# Fitting a minibinder to the helical surface of Csm2

How can a small protein grip a surface where greasy side chains sit right beside charged ones? Covering the nonpolar patches is favorable, but every charge stripped of water along the way needs a new partner. That was the problem posed by a largely helical site on the CRISPR system Cms protein Csm2, from Spirosomataceae.

The target sequence: MPAYNRIEFSKGWIESGITDDCIIFAEGFGSHLERNRFTTSQIRNVFGEIKRIQMSGFDKQEAKTDFLLLRPKMAYAAKRAQDKDRQATGAADFEQVMKLAHEAVKARTPNDTVRFKNFCDFIEAILAYHKAAGGRD

The starting binder, 74 residues long: SPPTDEEIRRILRQRPLFSDEPETNEDDLNFLRIDIVLSKRKLAQTDNPALRRVLRILIRSNEREYRRVRRRLQ

Predicted structure:
């Protein structure tokens, strides 16, 4: 378990919805990201893409394709962030957690719309506590 | 007045994930306004206590930032 979190990521938050344990995770992880130069702009860009997919309607195949393409897009964004600032290790940590959460959605399998909703809620939790940890822009 | 769903979709399409362009203050205001509206809608629709806590934090933080950015434009 990473030293910055008391609780590991749980697929259950994607499969069944976010819980109080998810809040404990998000608070620790959000603070960690802030301390490791993951910016509000960077997380907002991912969040904006997720909102765009959500507004399209995840029951549509095009939205599911856009979601599947999110993984390479996030990997590329993390690489660019670290190319510009070698100390911005938060981008890599965020991408690793996003990979686990994204995989738990199991896009194009039964009930994936419910799991995508929970995925969005999970990302919102991280953003909320990242913003709370930053205080100042 | 609150943005329509069409306006929200249009604004979300304007800033792709990989943009290297710096955000303008107007871009920030648009995204903050959208985030606040969508968060308030979701808060009205959910009984999950964890999610409600998250949404209240997001709304408060985004409203504070919106006021800060708007003051910079005045």
């Amino acid at each position: 378990m990473p030293a910055y979190n008391r609780i590991e990521f749980s697929k259950g938050w994607i499969e069944s919805g976010i819980t109080d344990d998810c809040i404990i995770f998000a608070e620790g992880f959000g603070s960690h990201l802030e301390r490791n130069r993951f910016t509000t702009s960077q997380i907002r860009n991912v969040f904006g893409e997720i909102k765009r997919i959500q507004m399209s309607g995840f029951d549509k195949q095009e939205a599911k394709t856009d979601f599947l393409l999110l993984r390479p897009k996030m990997a590329y964004a993390a690489k660019r962030a670290q190319d510009k600032d070698r100390q911005a290790t938060g981008a890599a940590d965020f991408e690793q957690v996003m990979k686990l959460a994204h995989e738990a959605v199991k896009a194009r399998t039964p009930n994936d719309t419910v799991r995508f909703k929970n995925f969005c809620d999970f990302i919102e939790a991280i953003l909320a506590y990242h913003k709370a940890a930053g205080g100042r822009d | 007045s609150p943005p329509t769903d069409e306006e929200i979709r249009r604004i979300l399409r304007q800033r792709p994930l990989f943009s290297d362009e710096p955000e303008t203050n107007e871009d920030d205001l648009n995204f903050l306004r959208i985030d606040i509206v969508l968060s308030k809608r979701k808060l009205a629709q959910t009984d999950n206590p964890a999610l409600r806590r998250v949404l209240r934090i997001l709304i408060r933080s985004n409203e504070r930032e919106y006021r800060r950015v708007r003051r910079r434009l005045q």

All structures and all shifts in binding described here were computed, and none was checked by experiment.

In the starting model, the binder's first helix lay against target M55, and the loop after it reached target K73 and R80. The second helix formed several salt bridges, while the third ran along the target from D121 to K131. Each variant was built on the best design so far, and mutations were carried forward only when the variant improved on it.

## 1. I8S/N48L/R53Q

I8S/N48L/R53Q was predicted to be deleterious. Binder S8 nearly lost touch with target M55, L48 could not make asparagine's hydrogen bond to the backbone of target I18, and Q53 gave up a salt bridge with target D20. Any of these could have been responsible.

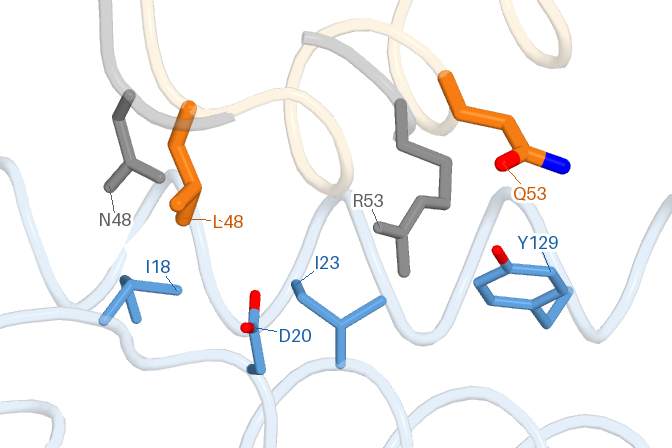
N48L and R53Q near target I18, D20 and Y129, with old side chains in gray, new ones in orange and target residues in blue. Here and below, any dashes link polar atoms that lie close in one sampled model; only those that persist from model to model count as bonds in the text.

## 2. R13Y/L51D/I57M

R13Y/L51D/I57M brought a large predicted loss. In the binder's third helix, L51 had rested against target I18 and D121, and aspartate now put a negative charge beside that acid. Binder Y13 stayed peripheral, and M57 kept isoleucine's partners. Repulsion seemed the likeliest cause, though L51D was not tested alone.

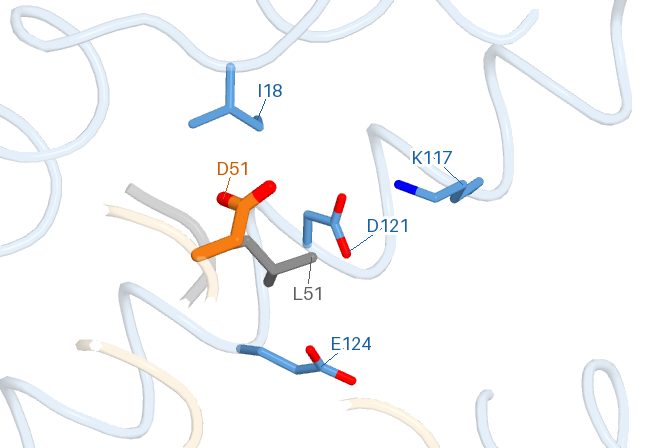
L51D beside target I18, D121 and E124.

## 3. E65H

E65H was predicted to be neutral. The binder's glutamate, late in the third helix, had no steady partner, whereas histidine hydrogen-bonded to target K131. A new bond need not pay, perhaps because water serves an exposed lysine just as well.

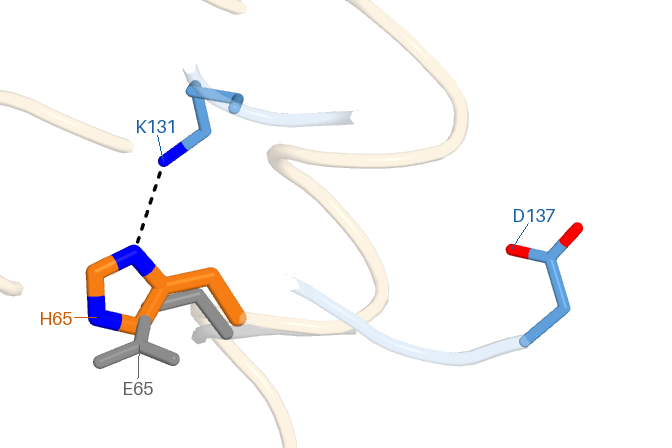
E65H with target K131 and D137.

## 4. R68N

R68N left predicted binding about where it was. Binder R68 had only grazed target G135, and asparagine made no lasting contact, so there was apparently little to lose this far along the third helix.

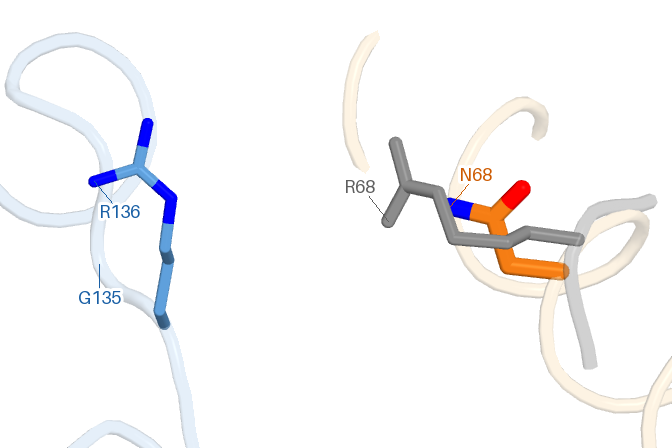
R68N near target G135 and R136.

## 5. D20W/E23F/F31N

For D20W/E23F/F31N, the prediction was a loss. In the binder's first loop, W20 settled against target F38, Q42 and A77, and F23 against target R44 and N45, but the salt bridges to target R80 and R44 from these positions disappeared. Binder N31 also lost most of phenylalanine's contact with target R44. The new aromatic packing apparently did not repay those sacrifices.

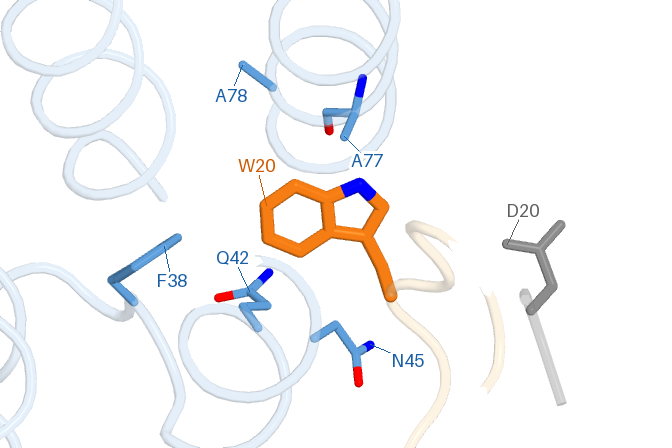
D20W near target F38, Q42 and A77, with the old binder laid onto the new pose.

## 6. R9H/K42S/L51D

R9H/K42S/L51D was predicted to be strongly deleterious. Binder H9 still touched target M55, but S42, in the second helix, abandoned lysine's salt bridges with target D121 and E124, while binder D51 again approached target D121. This acidic patch thus lost a positive neighbor and acquired a negative one, a plausible double penalty.

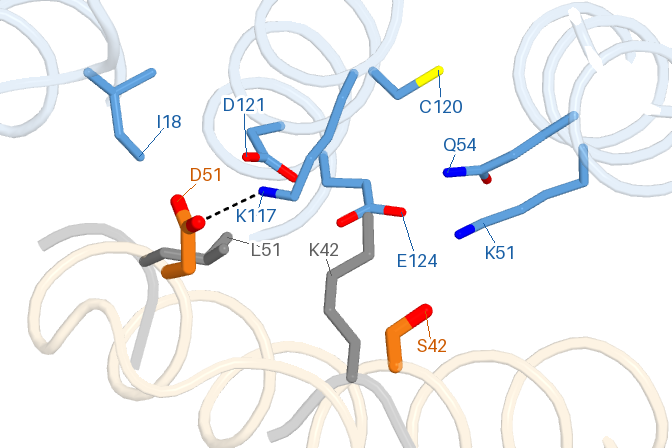
L51D and K42S around target K51, D121 and E124.

## 7. R13H/I57F/E65Q

A predicted loss followed R13H/I57F/E65Q. Binder H13 leaned on target R52, and Q65 hydrogen-bonded to target K131. However, F57 in the third helix traded target Y129 for A132, and binder A50 and L51 lost their hold on target I18. The bulky ring may have unseated that helix.

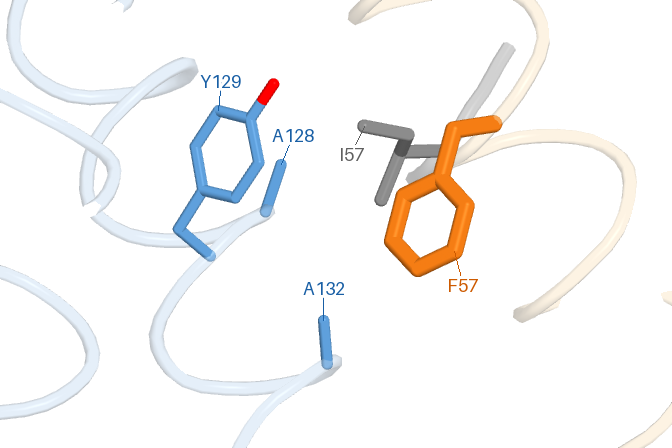
I57F among target A128, Y129 and A132.

## 8. R9A/N48Q/E65D

R9A/N48Q/E65D came out neutral in the prediction. Binder A9 no longer reached target M55, Q48 preserved the hydrogen bond to the backbone of target I18, and D65 gained a salt bridge with target K131. Either these changes mattered little or they offset one another.

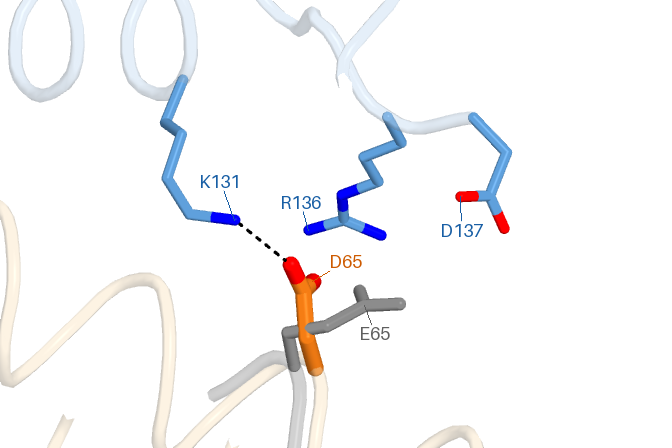
E65D with target K131, R136 and D137.

## 9. R9A/L51V/L58K

R9A/L51V/L58K gave a predicted loss. Binder A9 again let go of target M55, and V51 kept leucine's partners. Binder L58 had nestled among target E124, L127 and A128; lysine formed a salt bridge with E124 but left L127. An ion pair may have been poor compensation for burying a charge, although the smaller valine could also have contributed.

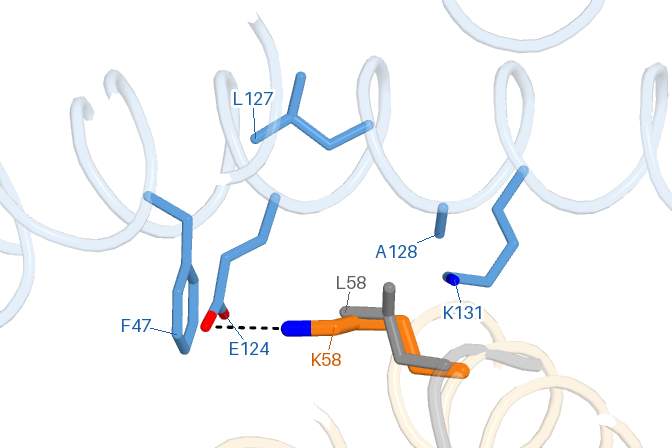
L58K among target E124, L127 and A128.

## 10. E23N/V54A/S61L

E23N/V54A/S61L was predicted to be beneficial. On the binder's third helix, A54 touched target A125 and Y129, where valine had touched E124 and A125. Binder L61 kept serine's contact with target K131 and added A132. In the loop, N23 surrendered the salt bridge to target R44.

Less bulk at one point and more nonpolar surface two turns later may have seated the helix better, but no single mutation could be credited. All three were carried forward in the best design so far.

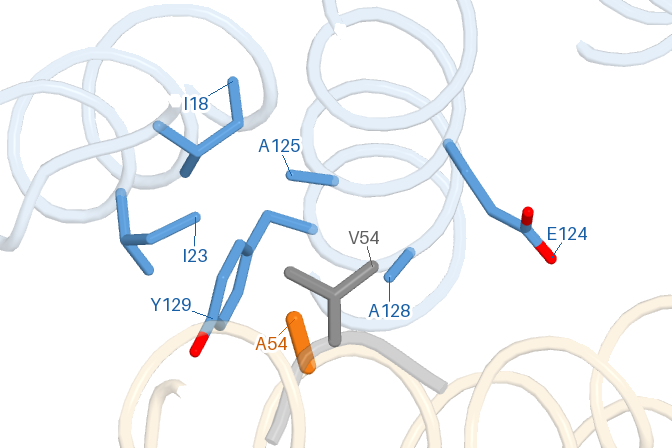
V54A facing target E124, A125 and Y129.

## 11. L17S

L17S produced a predicted gain. In the binder's first loop, leucine had rested on target E49, whereas serine only brushed E49 and K73. Meanwhile its neighbor, binder F18, picked up target E49 and L70. Removing one hydrophobic side chain probably gave the other room to settle, and S17 joined the best design so far.

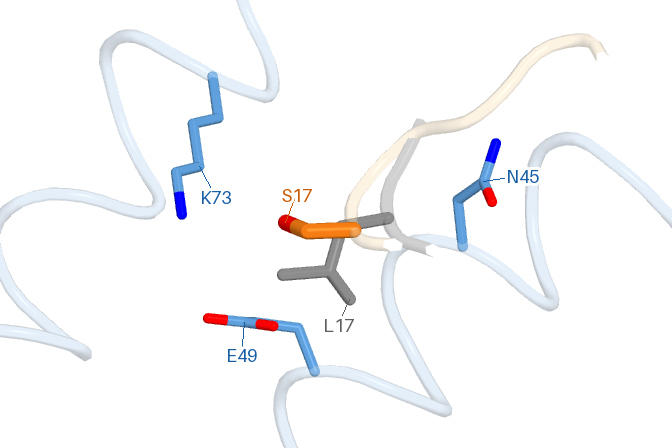
L17S near target N45, E49 and K73.

## 12. D5W

D5W was predicted to be deleterious. Tryptophan touched target M55 just as aspartate had, so the contacts did not explain the result. One possibility was that aspartate better suited the start of the binder's first helix, where negative charge is often stabilizing.

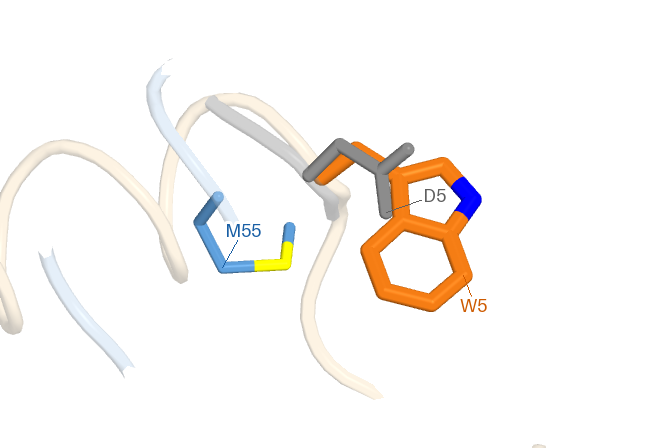
D5W beside target M55.

## 13. D35M

With D35M came a predicted loss. In the binder's second helix, aspartate had only skimmed target F47, while methionine lay against F47 and L127. Elsewhere, binder N48 lost a hydrogen bond it had been making to target D20. That change, or the removal of an acid near the target's basic residues, may have outweighed the packing.

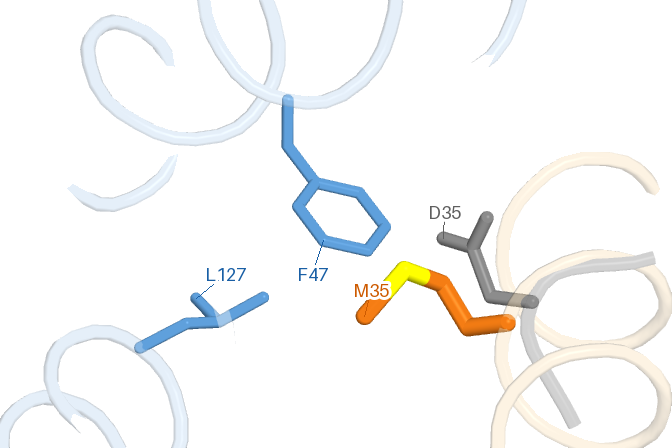
D35M with target F47 and L127.

## 14. S19M

The prediction for S19M was deleterious. The binder's loop serine had lightly touched target N45, and methionine reached target Y76 instead. However, binder D20 lost its salt bridge with target R80, and binder N48 its hydrogen bond to target D20. The new contact seemed to come at the expense of more useful polar ones.

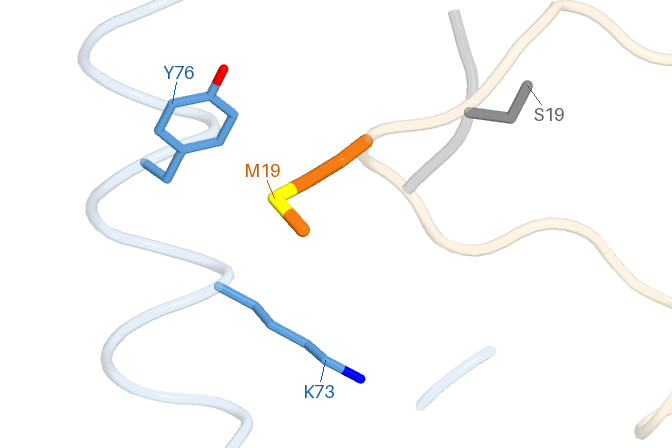
S19M near target K73 and Y76.

## 15. R15H/S19M/L32A

R15H/S19M/L32A led to a predicted loss. Binder H15 exchanged arginine's contact with target G48 for a hydrogen bond to target N45, which the backbone of binder M19 also engaged. Binder position 32 remained outside the interface. Binder F18 lost target N45 and A77, suggesting that the altered loop held its ring less well.

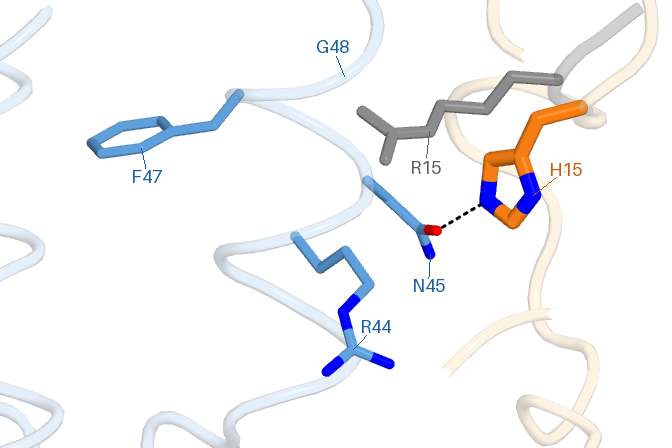
R15H near target R44, N45 and G48.

## 16. L38P

L38P was predicted to be highly deleterious. Binder L38 had lain against target K51 and M55, and proline held on to neither. Proline also lacks the backbone hydrogen that a helix uses for bonding, so it probably disturbed the second helix as well.

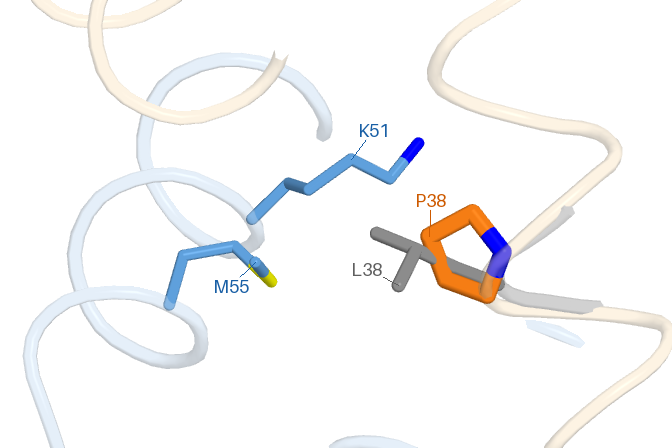
L38P opposite target K51 and M55.

## 17. L58F

L58F was neutral by prediction. Binder F58 retained leucine's contacts with target E124, L127 and A128 and extended to F47 and K131. The site apparently accepted a larger nonpolar group without rewarding it, and leucine stayed.

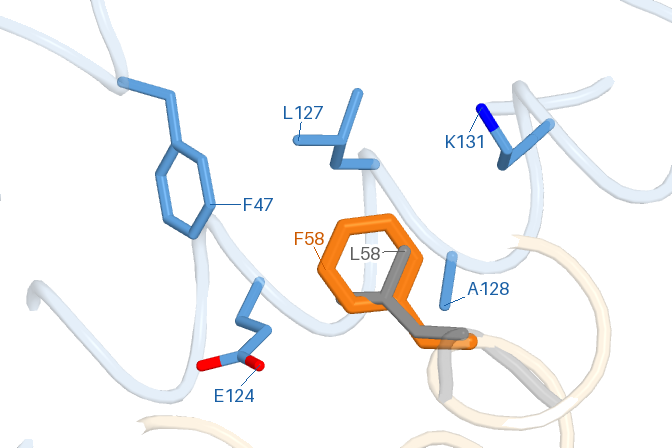
L58F among target F47, E124, L127, A128 and K131.

## 18. S19M/D20N/A54V

S19M/D20N/A54V resulted in a predicted loss. Binder N20 gave up salt bridges with target R80 and K84, M19 again met target Y76, and V54 shifted from target Y129 back to E124. Since S19M was already unfavorable alone, the cost of the other two remained uncertain.

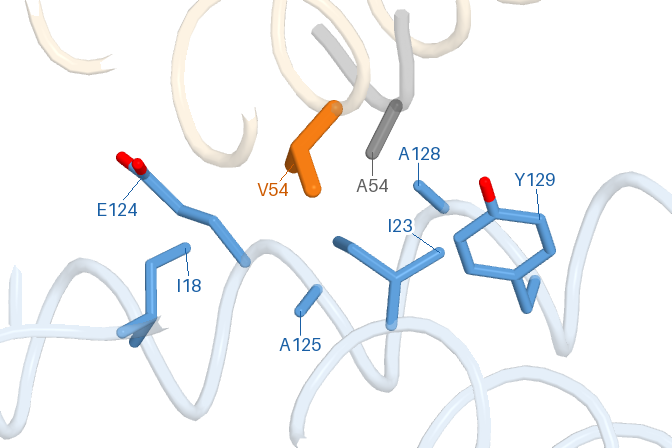
A54V facing target E124, A125 and Y129.

## What the predictions favored

The best design overall carried L17S/E23N/V54A/S61L and showed a large predicted gain over the start.

Its sequence: SPPTDEEIRRILRQRPSFSDEPNTNEDDLNFLRIDIVLSKRKLAQTDNPALRRALRILIRLNEREYRRVRRRLQ

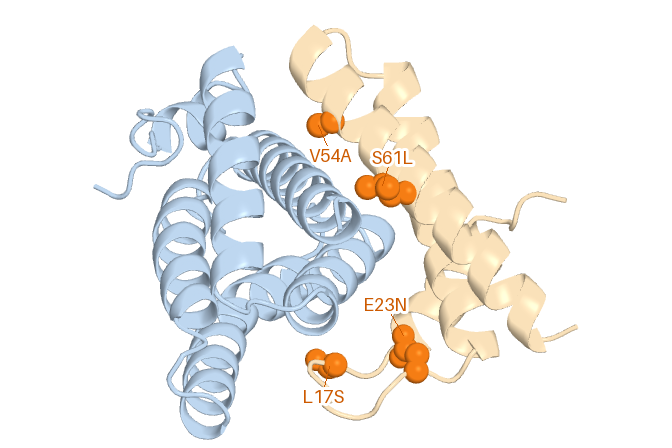
The final complex, with the target in pale blue, the binder in pale orange and the side chains that differ from the start as orange spheres.

So what did this target want? Along the binder's third helix, the predictions favored nonpolar side chains of the right size: leucine at 51, leucine or phenylalanine at 58, and a small A54 together with a larger L61, a pair introduced alongside E23N. These covered the target from D121 to A132, while binder L12 and L38 covered target K51 and M55.

In the binder's first loop, they favored an aromatic F18 lodged near target V46, L70 and M74, with small serines on either side. The preferred design also kept complementary charges, with binder D20 facing target R80 and K84, and binder K42 facing target D121 and E124. Binder positions 65 and 68 tolerated the single changes tried.

Above all, the predictions argued against proline at binder position 38 and variants placing an acid at binder position 51. They also disfavored large hydrophobic replacements at binder positions 5, 19 and 35. Extra contact alone was no guide to predicted binding, and the favored design gave its nonpolar side chains room to fit while keeping those charge pairs intact.